The site considered here, on an HTH hxlR-type domain-containing protein from Acetobacter, poses a problem of mixed chemistry. Its largely helical surface sets nonpolar side chains among histidines, hydroxyl groups and glutamates, so a binder must cover greasy patches without leaving buried polar groups unpaired.

Target sequence: MPELPAAYRTAPFDEHCAPRRLLRLFNGKWTTMVLHTLHLLGGSSRPGHLLRSIPDLSKKMMTQTLRELERAGLIARTVQQIMPPVVEYSLTEMGQKFIEPIEMLYHWGIEHADLLDRVTAAQHAAKAAMKDQPESITEEC

Starting nanobody (VHH) sequence: QLQLVESGGGLVQAGGSMRLSCAASRNIVFYYMGWHRQAPGKQRELVAKIIWSFTSQADSVKGRFTISRDNTKNTVYLQMNSLKVEDTAVYYCAARVIFTGETYWGQGTQVTVSS

Here is the predicted structure of the unmutated complex.
Amino acid sequence: MPELPAAYRTAPFDEHCAPRRLLRLFNGKWTTMVLHTLHLLGGSSRPGHLLRSIPDLSKKMMTQTLRELERAGLIARTVQQIMPPVVEYSLTEMGQKFIEPIEMLYHWGIEHADLLDRVTAAQHAAKAAMKDQPESITEEC
Amino acid sequence: QLQLVESGGGLVQAGGSMRLSCAASRNIVFYYMGWHRQAPGKQRELVAKIIWSFTSQADSVKGRFTISRDNTKNTVYLQMNSLKVEDTAVYYCAARVIFTGETYWGQGTQVTVSS
């Protein structure tokens, strides 16, 4: 039986450790898509172009996501012209570092789409089976 | 609709080299781009594919064929070196939408390798 390294067994593994912080960042609905799309567009984009580049992205969700990414230091907002005002968003040096792991996950997902389809089907089947078994499941607090 | 136009095919001697081009009518950064080929009497087979920084080739052409892209020209290339008679086929450019799986095909370009 393999055993975990001693350091792993004594270190706290909580929601604030670096691996879990990374996963939470990527779990944002539009976070990885906005970052990756900026990269694919050459590192920067006007908001209108970005909105048109991501299917199903609403202006509200784009604005919220851009604000969150800017606050995190992963993108920067700049005014390119004064009259008329032209605003661009660009990946920062820090934001650029996340492109590699994003592309790694996306590429893996594309290559394993059949596996992911099977996972989704199993999840739907399990959810349907729970609906066919009406039990009083009360949240006890 | 995405349109794909292949060029660069023709006749080449065994051991020679050839470069195929595939011009796309739109930005290709959002597609999984690939080259397929179909020899007479055989099924169409994947030869090489590229998305972002990731490339792969079929085992039969590994080390001899290289896929690349120029996003500023919306063009994908297939560099074919050390060509063999067995490489004779119609070569097709393909673009697959990464989120839906929908695939667009070019018309094909003939590559003939003579001994």
């Amino acid at each position: 039986m393999p055993e975990l390294p001693a350091a792993y067994r004594t270190a706290p593994f909580d929601e604030h450790c670096a691996p879990r912080r990374l996963l939470r960042l990527f779990n944002g609905k539009w976070t990885t898509m906005v970052l990756h799309t900026l990269h694919l567009l050459g590192g920067s984009s006007r908001p209108g172009h970005l909105l048109r580049s991501i299917p199903d992205l609403s202006k509200k969700m784009m604005t919220q996501t851009l604000r969150e990414l800017e606050r995190a230091g992963l993108i920067a907002r700049t005014v390119q012209q004064i009259m008329p005002p032209v605003v661009e968003y660009s990946l920062t040096e820090m934001g650029q570092k996340f492109i590699e792991p994003i592309e790694m996950l996306y590429h893996w997902g594309i290559e394993h789409a059949d596996l992911l389809d099977r996972v989704t089907a199993a999840q739907h089947a399990a959810k349907a089976a729970m609906k066919d078994q009406p039990e009083s499941i009360t949240e006890e607090c | 609709q995405l349109q794909l136009v292949e060029s660069g095919g023709g006749l080449v001697q065994a051991g020679g080299s050839m470069r195929l081009s595939c011009a796309a009518s739109r930005n290709i950064v959002f597609y999984y781009m690939g080259w397929h080929r179909q020899a007479p009497g055989k099924q169409r087979e994947l030869v090489a594919k590229i998305i972002w920084s990731f490339t792969s080739q079929a085992d039969s052409v590994k080390g001899r064929f290289t896929i690349s892209r120029d996003n500023t020209k919306n063009t994908v290339y297939l560099q074919m070196n050390s060509l063999k008679v067995e490489d004779t086929a119609v070569y097709y450019c393909a673009a697959r939408v990464i989120f839906t799986g929908e695939t667009y095909w070019g018309q094909g370009t003939q590559v003939t390798v003579s001994s």

All structures and binding outcomes described here are computational predictions, and none comes from an assay. Residues are numbered sequentially along each chain, not by an antibody scheme. Each candidate is made from, and compared with, the reference, meaning the best design so far.

## Candidate 1: W52F

The substitution W52F, in CDR2, has a positive predicted effect. The tryptophan lies against target H36, L40, E103, Y106 and H107. The smaller phenylalanine keeps H36, E103 and Y106 and adds I110.

Elsewhere, binder F30 reaches target L41, and binder I51 meets target H107 and I110. Binder V29 and I98 lose their respective contacts with target L40 and I110, and binder Y32 loses its hydrogen bond to target E111. The smaller ring may let the surrounding loops settle more favorably. This candidate becomes the reference.

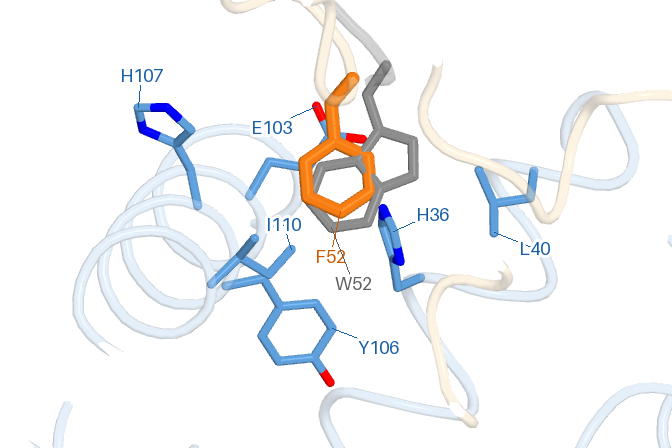
Binder W52F near target H36, E103, Y106 and I110, with the old side chain in gray, the new one in orange and target residues in blue. Here and below, any dashes link polar atoms that lie close in one sampled model; the description keeps to bonds found in a majority of the models.

## Candidate 2: K49N and I51H

For the CDR2 pair K49N and I51H, the predicted effect is strongly negative. In the reference, binder K49 forms a salt bridge with target E111, and binder I51 rests against target H107 and I110. The candidate cannot be placed reliably on the target, so its contacts are unknown. Removing the charge or making a nonpolar contact more polar could each be costly, and neither substitution is kept.

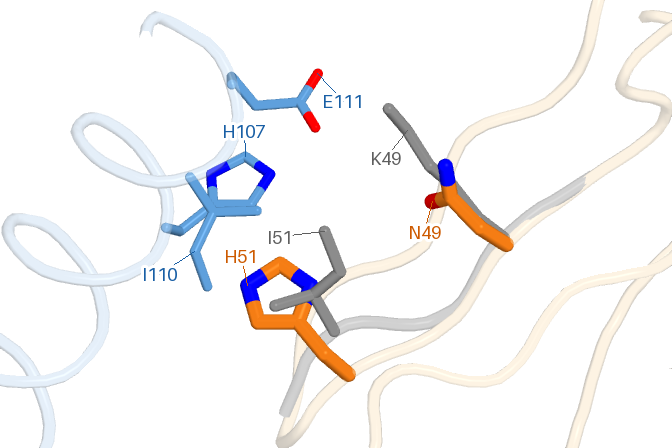
Binder K49N and I51H, laid onto the reference pose, with target H107, I110 and E111.

## Candidate 3: F99Y

In CDR3, F99Y has a strongly positive predicted effect. The phenylalanine contacts target M33, P55 and Y106. Tyrosine gives up Y106 but stays against M33 and P55, and it forms hydrogen bonds to target T37 and the backbone of M33. Since the side chains differ only by a hydroxyl, the gain probably comes from pairing polar groups at the edge of a nonpolar patch. Y99 is carried forward.

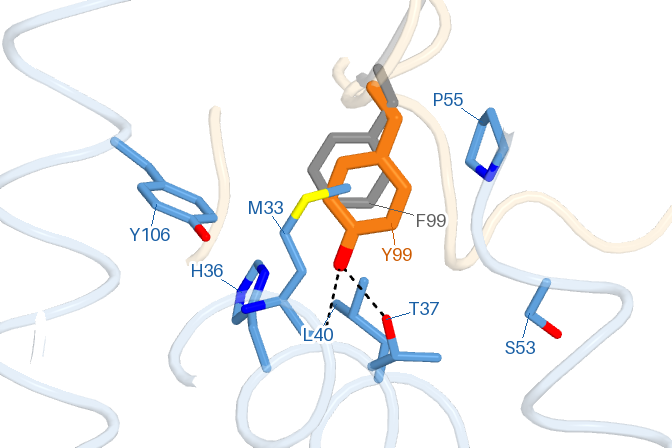
Binder F99Y among target residues including M33, T37, P55 and Y106.

## Candidate 4: R96V and V97H

Together, the adjacent CDR3 substitutions R96V and V97H have a positive predicted effect. Neither position holds a steady contact with the target before or after, and the only change elsewhere is a lost contact between binder F52 and target H107. The contacts do not explain the gain. An influence on loop shape is possible, but neither substitution can be credited alone. Both enter the reference.

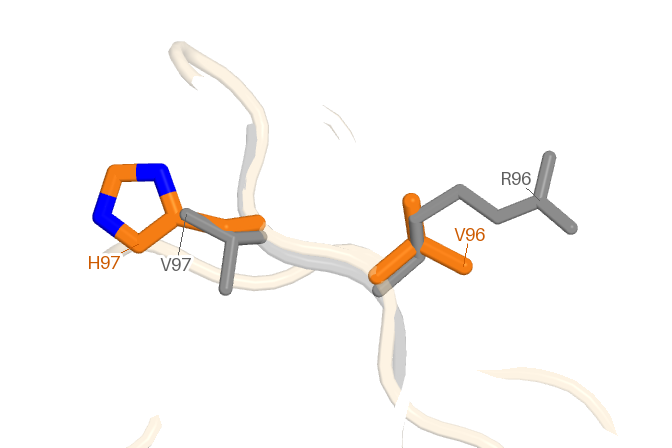
Binder R96V and V97H, with no target residue close enough to be drawn.

## Candidate 5: K49R

The predicted effect of K49R, in CDR2, is roughly neutral. The lysine's salt bridge with target E111 gives way to a glancing contact from arginine. The retained positive charge may be enough near this glutamate, even without a well-formed bridge. The reference keeps K49.

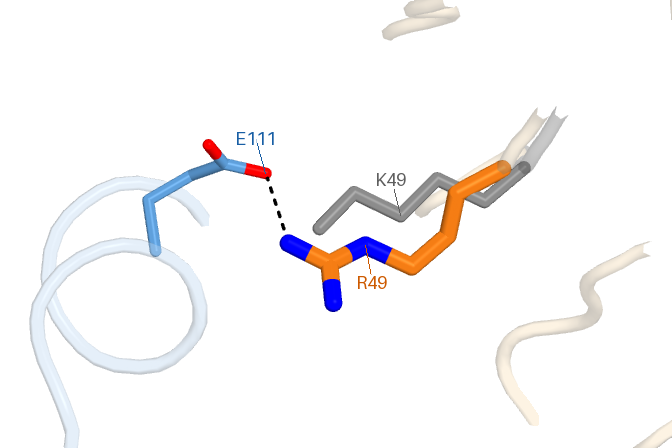
Binder K49R beside target E111.

## Candidate 6: I51L

I51L exchanges a CDR2 side chain for its isomer, and the predicted effect is strongly negative. Leucine contacts target H107 and I110 just as isoleucine does, while binder V29 and F52 both gain contact with target L40. Nothing in these contacts accounts for the loss. Isoleucine branches closer to the backbone, which may matter for local shape or fit, and it stays in the reference.

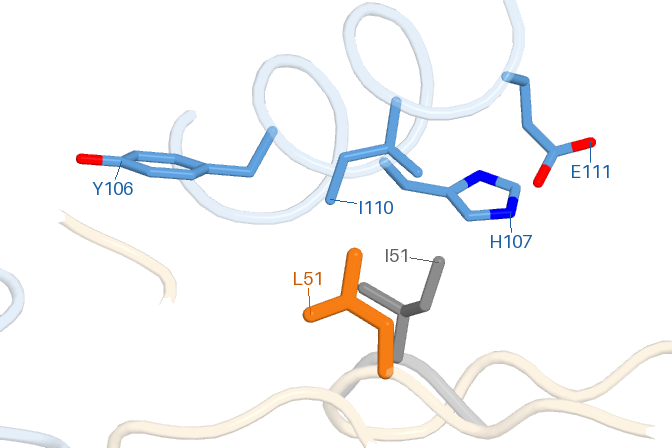
Binder I51L with target Y106, H107, I110 and E111.

## Candidate 7: I51S and Y99L

Combining I51S in CDR2 with Y99L in CDR3 gives a strongly negative predicted effect. Serine makes a hydrogen bond to target H107 in place of the isoleucine's nonpolar contacts with H107 and I110. Leucine lies against target M33, I54 and P55 but cannot reproduce the tyrosine's hydrogen bonds. Either loss could contribute, and the reference is unchanged.

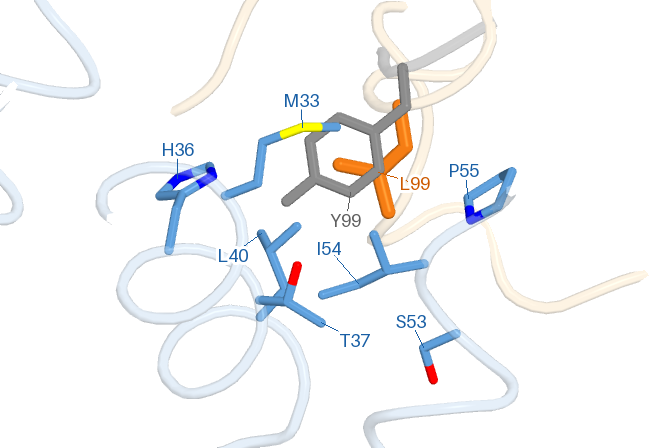
Binder Y99L among target residues including M33, T37, I54 and P55.

## Candidate 8: Y99E

With Y99E alone in CDR3, the predicted effect is strongly negative. Glutamate still touches target M33 and P55, and binder V29 gains contact with target L40, but the hydrogen bonds to target T37 and the M33 backbone disappear. A charged carboxylate cannot donate a hydrogen bond as a hydroxyl can, and it is probably costly to shield from water beside nonpolar residues. Y99 is retained.

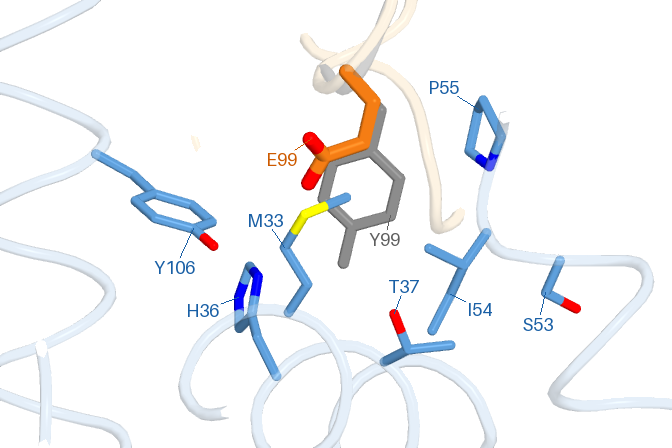
Binder Y99E near target M33, T37 and P55.

## Candidate 9: F30M

The CDR1 substitution F30M has essentially no predicted effect. Phenylalanine covers target T37, L40, L41 and S53, and methionine keeps all of these except L41. Binder H97 also comes into contact with target P55. A flexible nonpolar chain appears to serve this patch about as well as a ring. With no advantage to the change, F30 remains.

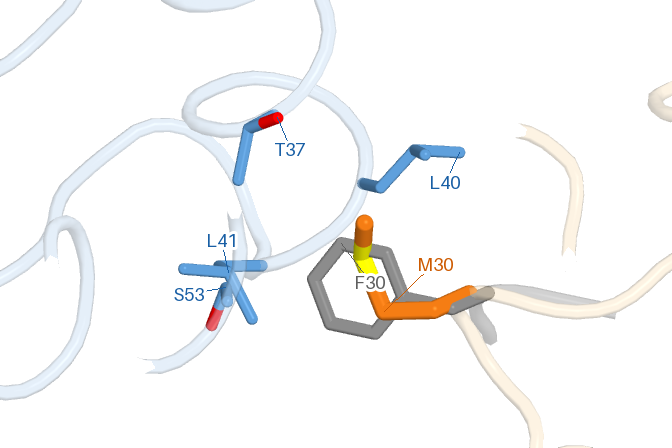
Binder F30M with target T37, L40, L41 and S53.

## Candidate 10: F52Y and Y99L

When F52Y in CDR2 accompanies Y99L in CDR3, the predicted effect is strongly negative. Binder Y52 keeps the phenylalanine's contacts with target H36, E103 and Y106, and its hydroxyl gains no hydrogen bond to the target. Binder L99 touches only target P55, having lost the M33 contact and the hydrogen bonds. The contact changes point to position 99, although a cost from F52Y cannot be excluded. Neither is adopted.

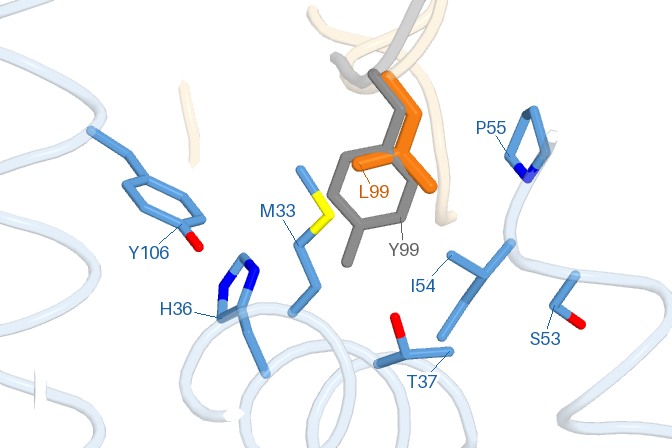
Binder Y99L near target M33, T37, P55 and Y106.

## Candidate 11: I51Y and F54Q

The CDR2 substitutions I51Y and F54Q have a strongly negative predicted effect. Binder Y51 still meets target H107 and I110 and adds hydrogen bonds to H107 and E111. Binder Q54 stays against target H107 and forms a hydrogen bond to it, but loses the phenylalanine's contact with target M104. Binder V29 gains contact with target L40.

New hydrogen bonds need not help, because polar groups give up bonds to water to form them. Crowding at position 51 or reduced nonpolar cover at position 54 may outweigh them here. The reference stands.

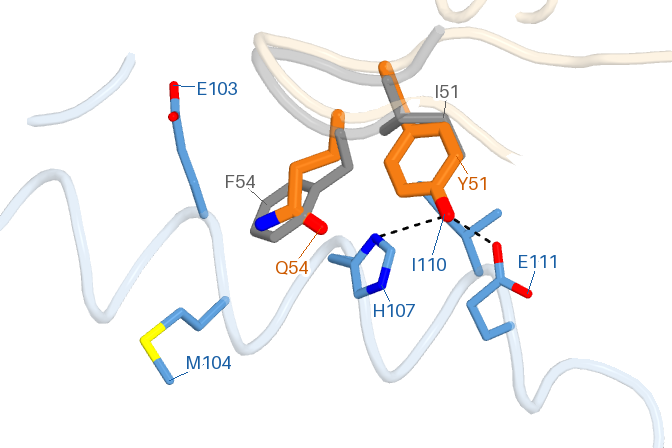
Binder I51Y and F54Q with target E103, M104, H107, I110 and E111.

## Candidate 12: Y32I and Y99W

Pairing Y32I in CDR1 with Y99W in CDR3 produces a strongly negative predicted effect. Isoleucine preserves the contact with target I110. Tryptophan lies against target M33, P55 and Y106 without the hydrogen bonds to T37 and the M33 backbone. A larger ring seems a poor replacement for a well-placed hydroxyl, though this candidate alone cannot apportion the loss. Both substitutions are set aside.

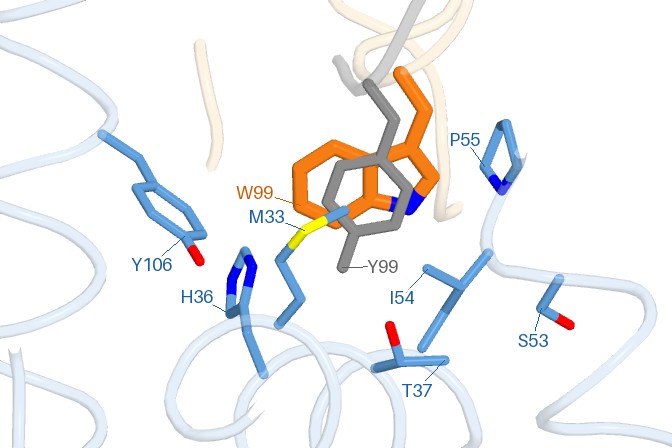
Binder Y99W near target M33, T37, P55 and Y106.

## Candidate 13: I28F

For I28F, in CDR1, the predicted effect is about neutral. Neither side chain engages the target steadily, which may be why the extra bulk is tolerated. Contacts appear between binder V29 and target L40 and between binder F52 and target H107, without evident benefit. The reference keeps I28.

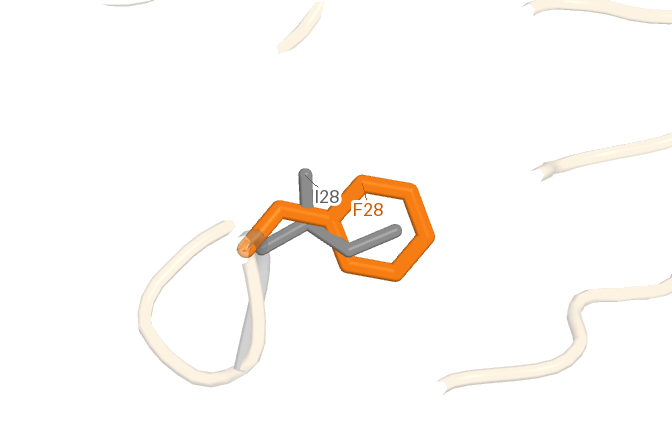
Binder I28F, with no target residue near enough to be drawn.

## Candidate 14: Y32S

Shortening a CDR1 side chain through Y32S has a negative predicted effect. The tyrosine leans on target I110, whereas serine makes no lasting target contact. Binder Y99 also loses its hydrogen bond to the backbone of target M33, suggesting that Y32 helps to position CDR3. The substitution is not carried forward.

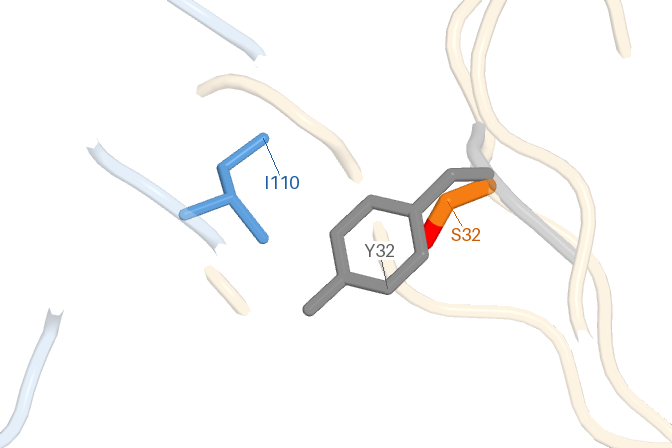
Binder Y32S beside target I110.

## Candidate 15: F52I and T100V

The predicted effect of F52I in CDR2 together with T100V in CDR3 is strongly negative. Isoleucine keeps only target E103, losing the ring's contacts with H36 and Y106, while valine touches target P55 as threonine does. Binder H97 gains contact with P55, and binder F54 parts from target M104. Loss of the broad aromatic face at position 52 is a plausible cause, but it is not tested alone. The reference is unchanged.

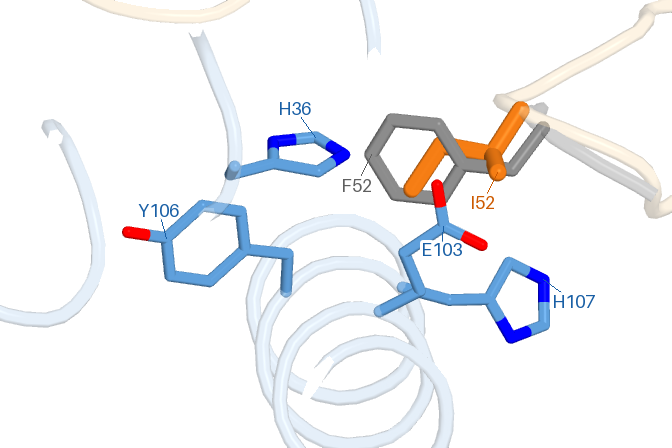
Binder F52I with target H36, E103, Y106 and H107.

## Candidate 16: V29L

V29L, in CDR1, has no appreciable predicted effect. Valine only grazes target L40, and the longer leucine brushes L40 and L41 just as lightly. The position seems to lie at the rim of the interface, where a little more nonpolar surface buys little. V29 stays.

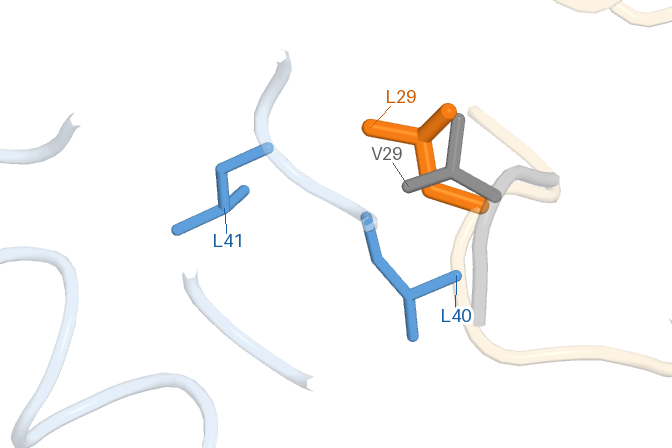
Binder V29L with target L40 and L41.

## Candidate 17: F54A

Removing a CDR2 ring through F54A gives a negative predicted effect. Phenylalanine lies across target M104 and H107, whereas alanine retains only a faint contact with H107. A methyl group is probably too short to cover this part of the helix, and the reference keeps F54.

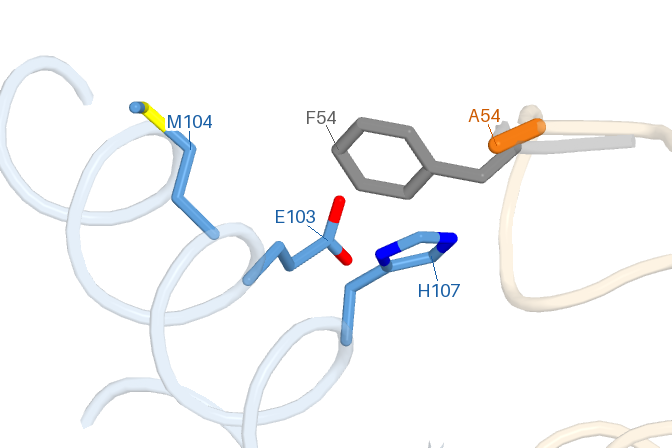
Binder F54A with target E103, M104 and H107.

## Candidate 18: Y32I

On its own, the CDR1 substitution Y32I has a negative predicted effect. Contact with target I110 survives, yet binder Y99 loses its hydrogen bond to the target M33 backbone, as it does with Y32S. Touching I110 therefore seems insufficient, and the tyrosine may also support CDR3. The loss is smaller than in candidate 12, implying that Y99W adds a cost of its own there. Y32 is retained.

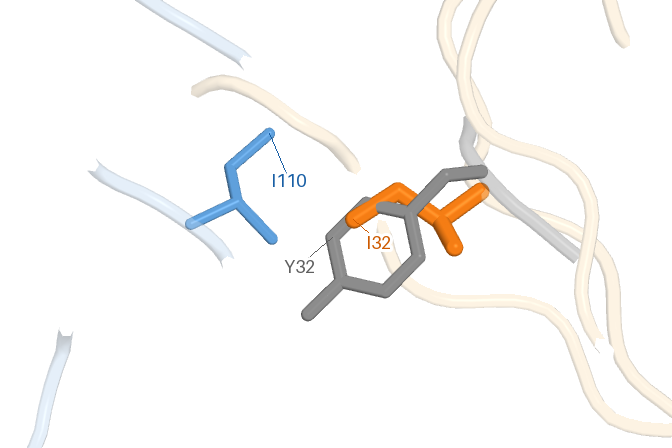
Binder Y32I beside target I110.

## The final design

The best design overall is candidate 4, which carries W52F, R96V, V97H and F99Y. Their combined predicted effect relative to the start is strongly positive, and the interface is modelled with confidence.

Final sequence: QLQLVESGGGLVQAGGSMRLSCAASRNIVFYYMGWHRQAPGKQRELVAKIIFSFTSQADSVKGRFTISRDNTKNTVYLQMNSLKVEDTAVYYCAAVHIYTGETYWGQGTQVTVSS

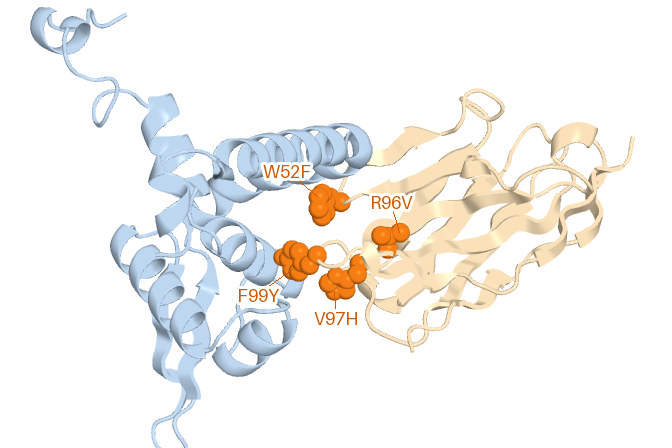
The whole final complex, with the target in pale blue, the binder in pale orange and the side chains that differ from the start as orange spheres.

## What the target favors in a binder

In CDR3, the predictions favor tyrosine at position 99, with its ring against target M33 and P55 and hydrogen bonds to target T37 and the M33 backbone. Binder T100 adds contact with P55, and V96 with H97 is favored as a pair, for reasons the contacts leave open.

In CDR2, they favor isoleucine at 51 against target H107 and I110, phenylalanine at 52 against target H36, E103 and Y106, and phenylalanine at 54 over target M104 and H107. Either lysine or arginine suits position 49, opposite target E111. In CDR1, position 30 accepts phenylalanine or methionine on the patch around target L40, and position 32 prefers tyrosine beside target I110. Binder positions 28 and 29 are indifferent to the larger nonpolar residues tried.

The predictions argue against replacing binder Y99 or Y32, truncating F54, or keeping tryptophan at 52. Every candidate that alters I51 also fares much worse, even with leucine alone. Overall, they favor closely fitting nonpolar side chains and a precisely placed hydroxyl over added bulk or hydrogen bonds gained at the expense of that fit.